The target is a class I SAM-dependent rRNA methyltransferase from the Terrabacteria group: MNILPELGRRFEMVIIDPPAFAKRQDEVERALTAYGRLVRLGLKLLRPGGVLVMASCSSRVSAEQFFELVHKTALGVKRPLQEIERTGHALDHPLGFPEGAYLKCLFAYAG

The starting binder is an antibody Fv: VH: QVQLVQSGAEVKKPGSSVKVSCKASGGDFDSSLIHWVRQAPGQGLEWIGRIILVFDKTNYNQKFKGRATITADKSTSTAYMELSSLRSEDTAVYYCARQDVDEGLYNSYWGQGTLVTVSS VL: QIQLTQSPSSLSASVGDRVTITCSASSSNILIYWYQQKPGKAPKAWIYYTDKLVSGVPSRFSGSGSGTDYTLTISSLQPEDFATYYCQQNYYVPWTFGGGTKVEIK

Here is the predicted structure of the unmutated complex.
């Protein structure tokens, strides 16, 4: 996270752009756990009404799995997310470049 | 206190367009979200879309994409919703609703509604 | 998009009755908002985050639920509570509303 903590302060925006955590199918559960940990850490730094940006480029983690995990994690720490935008690859609408097919990003206000 | 005041009722012919205004007072308009929701007579609530002022970003219900246009003028604290190619089934009360970021987005404030009647 | 199914669509009740309205979601990991709407008036925010009352809402109102199943309860119905109640989610785009539950005088 590209944020310098200050005493007693929370940030208005937190951006989480981690490396790929799952390149094989048997790594997906560990990747979801790692994403969850990052979401919880980011939300600790984020003020109520602040913007969380959470990305994944893991090819084995589907957009549905990723977005579900992010919402579940935020709800579990009582910081429910209201989506601004989600970007990702629709299964019936492929991108022109293979790398773009794996990129998923959620932009949301946190409660 | 946040208040939203909408423009008056309109009667339109099929195929025309309508533009409804929503003037906000109180709070920080520039950091708010303005939603548009409609309600046909005797029916439930239907979300049309929103504008997020800080990002100048719109989202539309797919049902209205291509016909609805949501805009805002920060200098007058006014949001607009334009609906084109009107049909009789577009007859409804159109509401604007506002969420404020500074309140953690847990509450919403609604305008009084604007009746749009589409008839030949 | 998330579907919200309310039941009943309407109910008749007397002043002093306990009233329960349900809202069933097609997906979990959401919180439910409730709105009250009187005829000819705009909806009013009533309950947020499933169980928290908007400021000024009487304490006879409560919300509960988790996962896919949510309720709004009025512990002792008052004359001013006769209205239509809508559940709503705003965590996923688009916003979606339940079909409404009309609470009428018996």
């Amino acid at each position: 996270m590209n944020i310098l903590p200050e005493l007693g302060r929370r940030f208005e925006m937190v951006i989480i752009d981690p490396p790929a955590f799952a390149k094989r199918q048997d790594e997906v559960e560990r990747a979801l756990t790692a994403y969850g940990r990052l979401v919880r850490l980011g939300l600790k730094l984020l003020r109520p009404g602040g913007v969380l940006v959470m990305a994944s480029c893991s090819s084995r983690v589907s957009a549905e799995q990723f977005f579900e995990l992010v919402h579940k994690t935020a709800l579990g720490v009582k910081r429910p997310l209201q989506e601004i935008e989600r970007t990702g690859h629709a299964l019936d609408h492929p991108l022109g470049f293979p790398e773009g097919a794996y990129l998923k990003c959620l932009f949301a206000y946190a409660g | 206190q946040v208040q939203l005041v909408q423009s008056g009722a309109e009667v339109k012919k099929p195929g025309s367009s309508v533009k409804v205004s929503c003037k906000a007072s109180g709070g920080d308009f520039d950091s708010s979200l303005i939603h548009w929701v409609r309600q046909a007579p005797g029916q439930g609530l239907e979300w049309i879309g929103r504008i997020i002022l800080v990002f100048d970003k719109t989202n539309y219900n797919q049902k209205f994409k291509g016909r609805a246009t949501i805009t805002a003028d920060k200098s007058t604290s006014t949001a607009y919703m334009e609906l084109s190619s009107l049909r009789s089934e577009d007859t409804a009360v159109y509401y604007c609703a506002r969420q404020d970021v500074d309140e953690g987005l847990y509450n919403s404030y609604w305008g009084q509604g604007t009746l749009v009647t589409v008839s030949s | 998009q998330i579907q919200l199914t309310q039941s009943p669509s309407s109910l008749s009740a007397s002043v002093g009755d306990r009233v329960t309205i349900t809202c069933s979601a097609s997906s979990s990991n959401i919180l439910i908002y409730w709105y009250q709407q009187k005829p000819g008036k705009a909806p009013k925010a009533w309950i947020y985050y499933t169980d928290k009352l908007v400021s000024g809402v009487p304490s006879r109102f409560s919300g509960s639920g988790s996962g896919t199943d949510y309720t709004l309860t009025i512990s002792s119905l008052q004359p001013e509570d006769f209205a239509t109640y809508y559940c709503q989610q705003n965590y996923y785009v688009p916003w979606t509303f339940g079909g409404g539950t009309k609470v009428e005088i018996k």

The site centres on a target strand running from L81 to R86, with P80 just before it. Nearby are a helix carrying E68, H71, K72 and L75, and a largely hydrophobic patch including M13, G49, V51 and Y109.

All structures and binding outcomes here come from computation, and none is measured. Numbering runs sequentially along each chain. Binder residues are labelled heavy-chain or light-chain, and all others belong to the target. Each trial modifies the running best, beginning with the starting design.

## Trial 1: Light-chain L31→D

Light-chain L31, in CDR-L1, rests against the target's L75 and P80. With aspartate in its place, computed binding goes up, and this variant becomes the running best.

The aspartate still packs against L75 but eases away from P80. Light-chain N90 trades its packing on Q82 for a backbone hydrogen bond, and light-chain W95 settles against Q82. The benefit may come from these adjustments more than from the new charge.

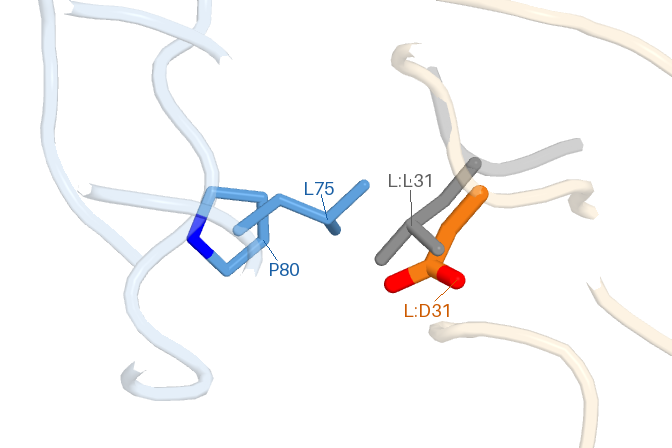
Light-chain L31→D beside L75 and P80, with the old side chain gray, the new one orange and target residues blue. Only one of the repeated predictions is pictured each time, with dashes for its possible hydrogen bonds; the description keeps to bonds found in a majority of the models.

## Trial 2: Heavy-chain V101→P

Proline replaces heavy-chain V101, a CDR-H3 residue that leans on Y109. The modelled interaction gets stronger, and the mutation is carried forward.

The proline ring meets both G49 and Y109, while heavy-chain I52 also reaches Y109. Proline restricts the backbone, so it may hold the loop in a shape that suits this patch.

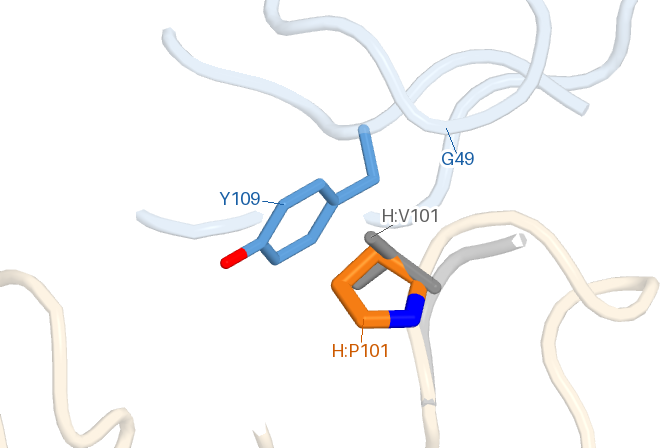
Heavy-chain V101→P with target G49 and Y109.

## Trial 3: Heavy-chain N59→I, light-chain N29→S and I30→V

Heavy-chain N59, in CDR-H2, hydrogen-bonds to the backbone of I84. In CDR-L1, light-chain N29 packs against K72 and light-chain I30 grazes L75. With all three mutated, computed binding goes down, and the running best stands.

None of the new side chains makes more than glancing contact, and heavy-chain R50 moves its hydrogen bond from the backbone of E83 to that of I84. The lost contacts plausibly matter, but no single mutation can be blamed.

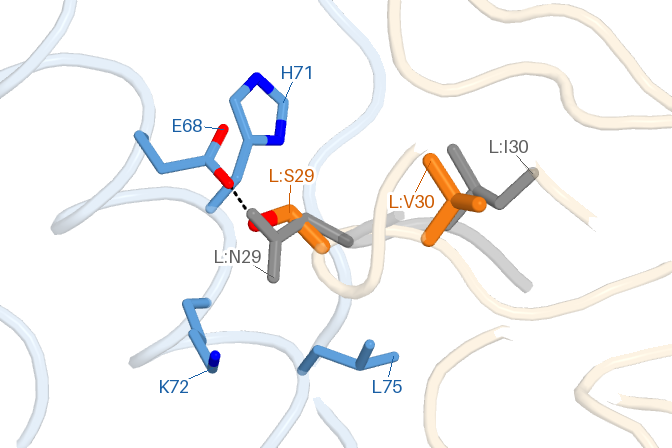
Light-chain N29→S and I30→V near target E68, H71, K72 and L75.

## Trial 4: Heavy-chain R50→Y

Heavy-chain R50 reaches from CDR-H2 to hydrogen-bond with the backbone of E83. Tyrosine here makes the modelled interaction weaker and is not kept.

The ring only skims Q82, E83 and I84. Heavy-chain L105 also loses its packing against P80 and Q82 and its backbone hydrogen bond to Q82, which suggests that the bulky ring disturbs the neighbouring loop.

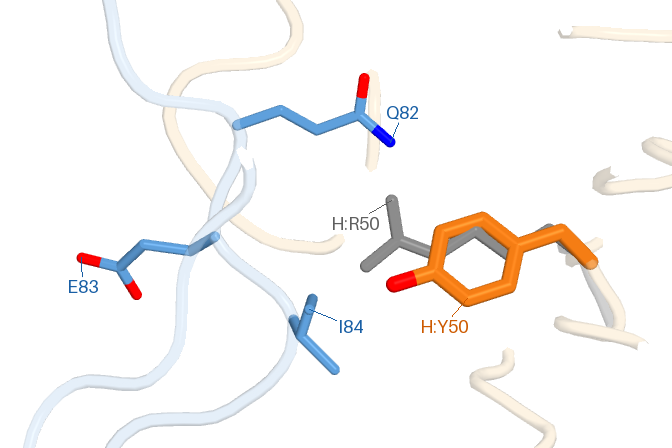
Heavy-chain R50→Y beside target Q82, E83 and I84.

## Trial 5: Heavy-chain L105→P

Heavy-chain L105, in CDR-H3, lies against P80, Q82 and G111 and makes a backbone hydrogen bond with Q82. When it becomes proline, computed binding goes down sharply, so the leucine stays.

The hydrogen bond survives, but the packing disappears, and light-chain W95 comes away from Q82. Proline probably lacks the reach to fill the leucine's space, and it may also constrain the loop awkwardly at this point.

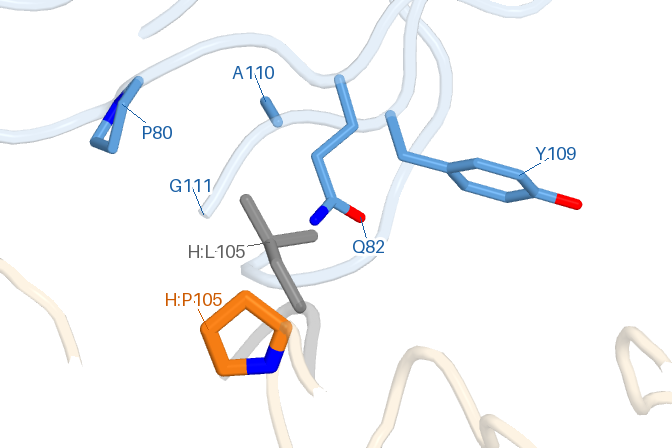
Heavy-chain L105→P among target P80, Q82, Y109, A110 and G111.

## Trial 6: Heavy-chain K57→N and N59→W, light-chain N90→T

In CDR-H2, heavy-chain K57 lies along E85 and forms a salt bridge with it, while heavy-chain N59 bonds to the I84 backbone. Light-chain N90, in CDR-L3, has a backbone hydrogen bond with Q82. Changing all three makes the modelled interaction much weaker, and the set is dropped.

The antibody can no longer be placed reliably on the target, so its new contacts are unknown. Losing the salt bridge or disturbing the area around Q82 could each contribute.

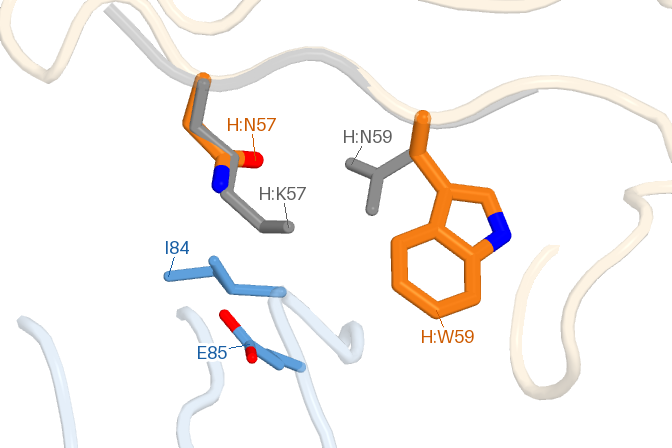
Heavy-chain K57→N and N59→W near target I84 and E85, with the variant overlaid on the earlier design's pose.

## Trial 7: Heavy-chain Q99→S

Heavy-chain Q99, in CDR-H3, hydrogen-bonds to Q82, and serine offers a shorter polar side chain. Computed binding goes down steeply, leaving the running best as it is.

Serine finds no lasting partner, the antibody shifts, and heavy-chain L105 loses its bond to Q82 and its packing against P80 and G111. Glutamine's length seems necessary for a bond that helps position the whole loop.

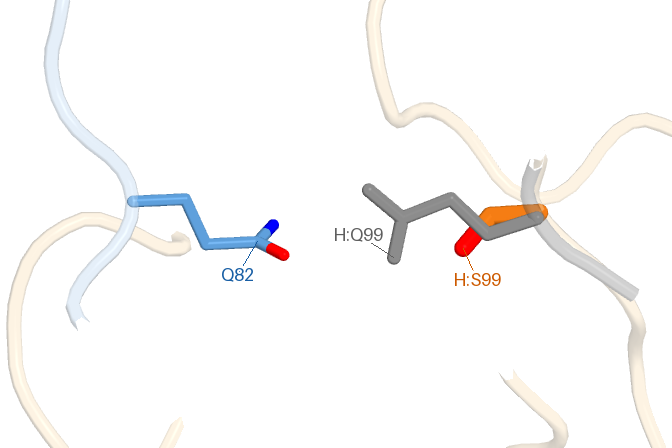
Heavy-chain Q99→S with target Q82.

## Trial 8: Light-chain D31→V, Y91→K and Y92→R

Light-chain D31 now only brushes L75 and P80. In CDR-L3, light-chain Y91 packs against P80 and L81 and pairs backbone to backbone with E83, while light-chain Y92 rests on H71. With the three mutations together, the modelled interaction gets stronger, and all enter the running best.

The valine packs against P80. The lysine keeps the backbone pairing, touches H71 and forms a salt bridge with E68. The arginine forms another with E83, though it also lies against the similarly charged R86. Pairing with these glutamates is a likely source of the gain, but the individual contributions cannot be separated.

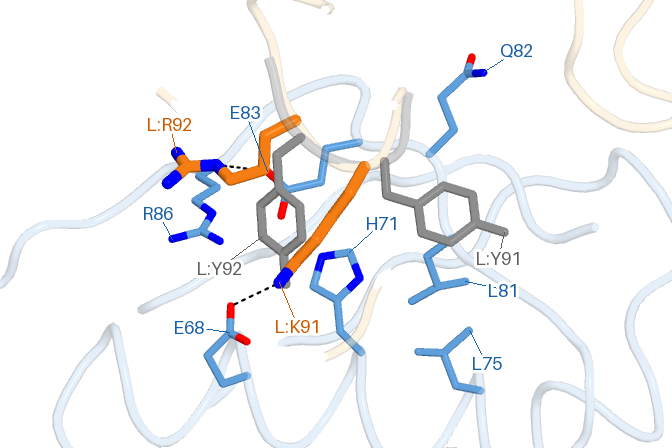
Light-chain Y91→K and Y92→R with target E68, H71, L75, L81, Q82, E83 and R86.

## Trial 9: Heavy-chain R50→N

Heavy-chain R50, still bonded to the E83 backbone, this time becomes asparagine. Computed binding holds about level, and the arginine is retained.

Asparagine makes no consistent contact, so the arginine's bond appears dispensable here. Tyrosine's cost in trial 4 may therefore reflect its bulk, although the two trials start from different designs.

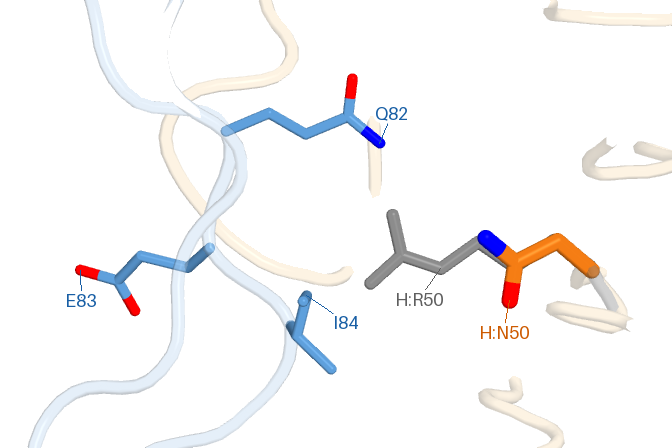
Heavy-chain R50→N near target Q82, E83 and I84.

## Trial 10: Light-chain N29→Y, V31→P and W95→V

Light-chain N29 hydrogen-bonds to E68 and sits against H71 and K72. Light-chain V31 touches P80, and light-chain W95, in CDR-L3, touches Q82. Mutating all three leaves the modelled interaction about the same, and none is kept.

The tyrosine lies against E68 and K72, the proline maintains contact with P80, and the new valine has no steady partner. Light-chain K91 loses its salt bridge and heavy-chain L105 its backbone bond, so either these are not essential or other changes compensate.

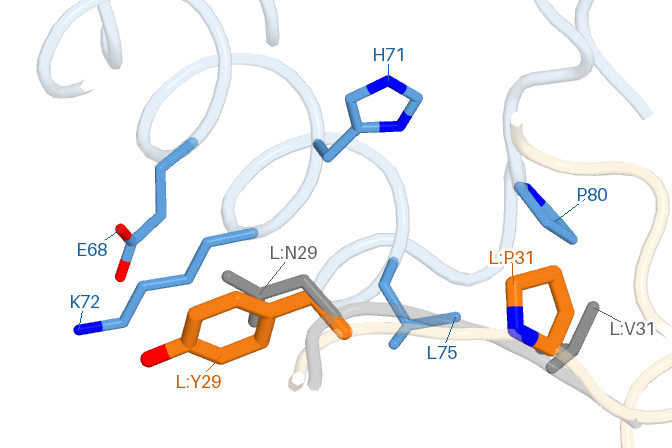
Light-chain N29→Y and V31→P beside target E68, H71, K72, L75 and P80.

## Trial 11: Light-chain N29→Y

Here light-chain N29, with its bond to E68 and packing against H71 and K72, is the only residue changed. Computed binding hardly moves, and the asparagine stays.

Tyrosine packs against all three helix residues without the hydrogen bond. Its broader surface may roughly repay that loss.

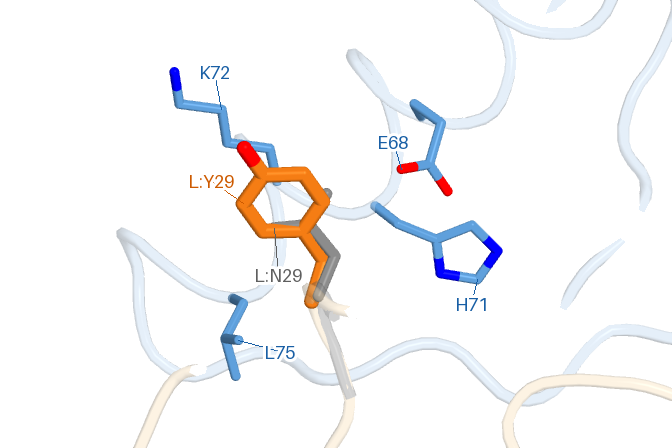
Light-chain N29→Y with target E68, H71, K72 and L75.

## Trial 12: Heavy-chain N59→W

In the running best, heavy-chain N59 makes only faint contact with I84. The modelled interaction is essentially unchanged with tryptophan, which is not carried forward.

Tryptophan packs against I84 and hydrogen-bonds to its backbone and to E85. However, heavy-chain K57 loses packing against those same residues, and heavy-chain F55 leaves V51, so gains and losses may cancel. This also suggests that tryptophan alone does not explain trial 6.

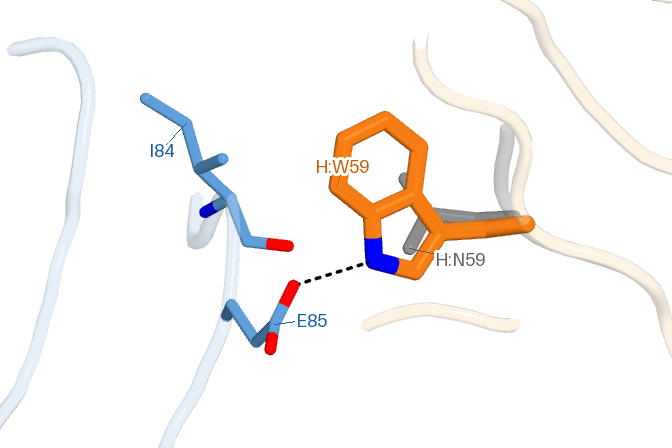
Heavy-chain N59→W beside target I84 and E85.

## Trial 13: Heavy-chain N59→I and D102→L, light-chain W95→N

Heavy-chain N59 grazes I84, heavy-chain D102 in CDR-H3 skims P48 and G49, and light-chain W95 rests on Q82. After all three mutations, computed binding is much as before, and the running best stands.

The isoleucine remains peripheral, the leucine packs against R47, and the asparagine makes no stable contact. New packing may offset the lost tryptophan contact, or these positions may simply contribute little.

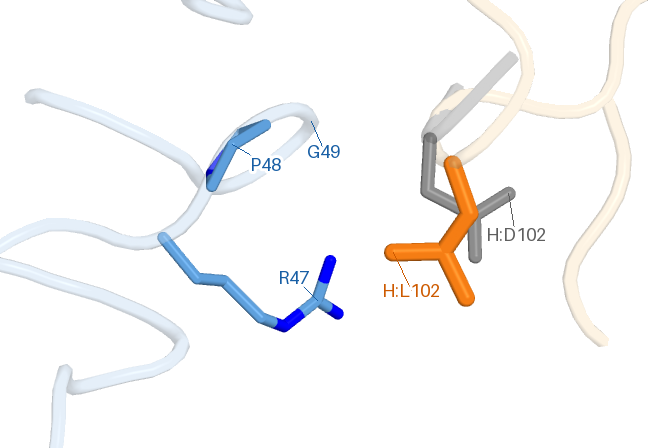
Heavy-chain D102→L near target R47, P48 and G49.

## Trial 14: Light-chain S28→N

Light-chain S28, in CDR-L1, is only just within reach of E68. Asparagine makes no clear difference to the modelled interaction, so serine remains.

The new side chain is just as loosely engaged, as one might expect for a polar swap at the rim of an interface.

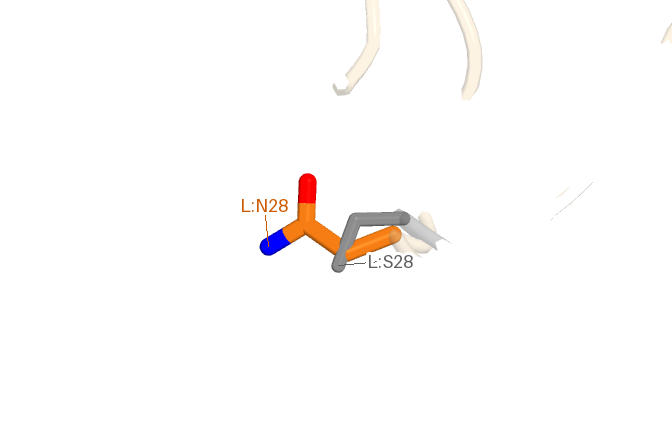
Light-chain S28→N, with no target residue close enough to be drawn.

## Trial 15: Heavy-chain I52→L

Heavy-chain I52, in CDR-H2, nestles against I84 and Y109. Computed binding stays about level with leucine, and the isoleucine is kept.

Leucine touches the same two residues, suggesting that this spot accepts a hydrophobic side chain of this size with either branching pattern.

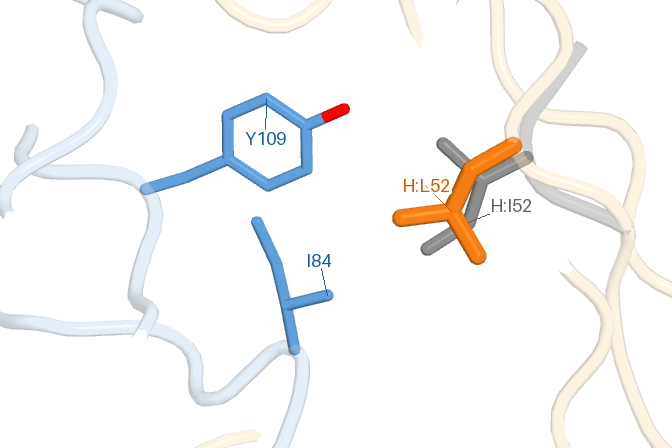
Heavy-chain I52→L with target I84 and Y109.

## Trial 16: Heavy-chain F55→P

Heavy-chain F55, also in CDR-H2, lays its ring against M13 and V51. With proline there, the modelled interaction is about as strong, and the running best is unchanged.

Proline makes no persistent contact, and nothing visibly replaces the lost packing. The contacts do not explain why this costs so little.

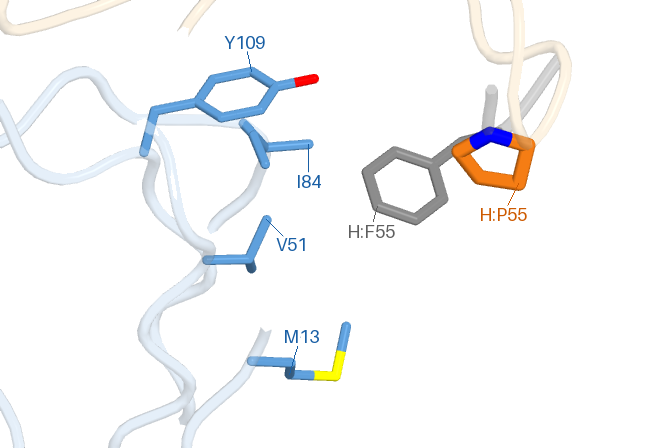
Heavy-chain F55→P near target M13, V51, I84 and Y109.

## What this target wants from a binder

The best design overall is the variant from trial 8: VH: QVQLVQSGAEVKKPGSSVKVSCKASGGDFDSSLIHWVRQAPGQGLEWIGRIILVFDKTNYNQKFKGRATITADKSTSTAYMELSSLRSEDTAVYYCARQDPDEGLYNSYWGQGTLVTVSS VL: QIQLTQSPSSLSASVGDRVTITCSASSSNIVIYWYQQKPGKAPKAWIYYTDKLVSGVPSRFSGSGSGTDYTLTISSLQPEDFATYYCQQNKRVPWTFGGGTKVEIK

It differs from the start by heavy-chain V101→P and light-chain L31→V, Y91→K and Y92→R. Its computed binding is far stronger than the starting design's, and its interface is predicted with confidence.

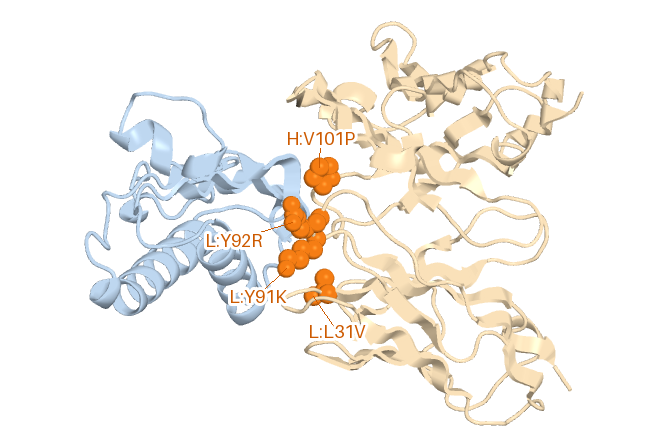
The final complex, with the target pale blue, the binder pale orange and side chains that differ from the start as orange spheres.

The predictions favor a CDR-H3 seated firmly around the target's Q82. That means a polar side chain with glutamine's reach at heavy-chain 99 and leucine's hydrophobic bulk at heavy-chain 105, with proline at heavy-chain 101 against G49 and Y109. They also favor, as a set, valine at light-chain 31 against P80 and positive side chains at light-chain 91 and 92 facing E68 and E83. Keeping heavy-chain K57 opposite E85 and light-chain N90 beside Q82 looks prudent, though that evidence comes from combined mutations.

The clearest things to avoid are serine at heavy-chain 99, proline at heavy-chain 105 and tyrosine at heavy-chain 50. There is more freedom at light-chain 28 and 29 and heavy-chain 52, 55 and 59, where the single mutations tried leave computed binding about the same, even when they add contacts.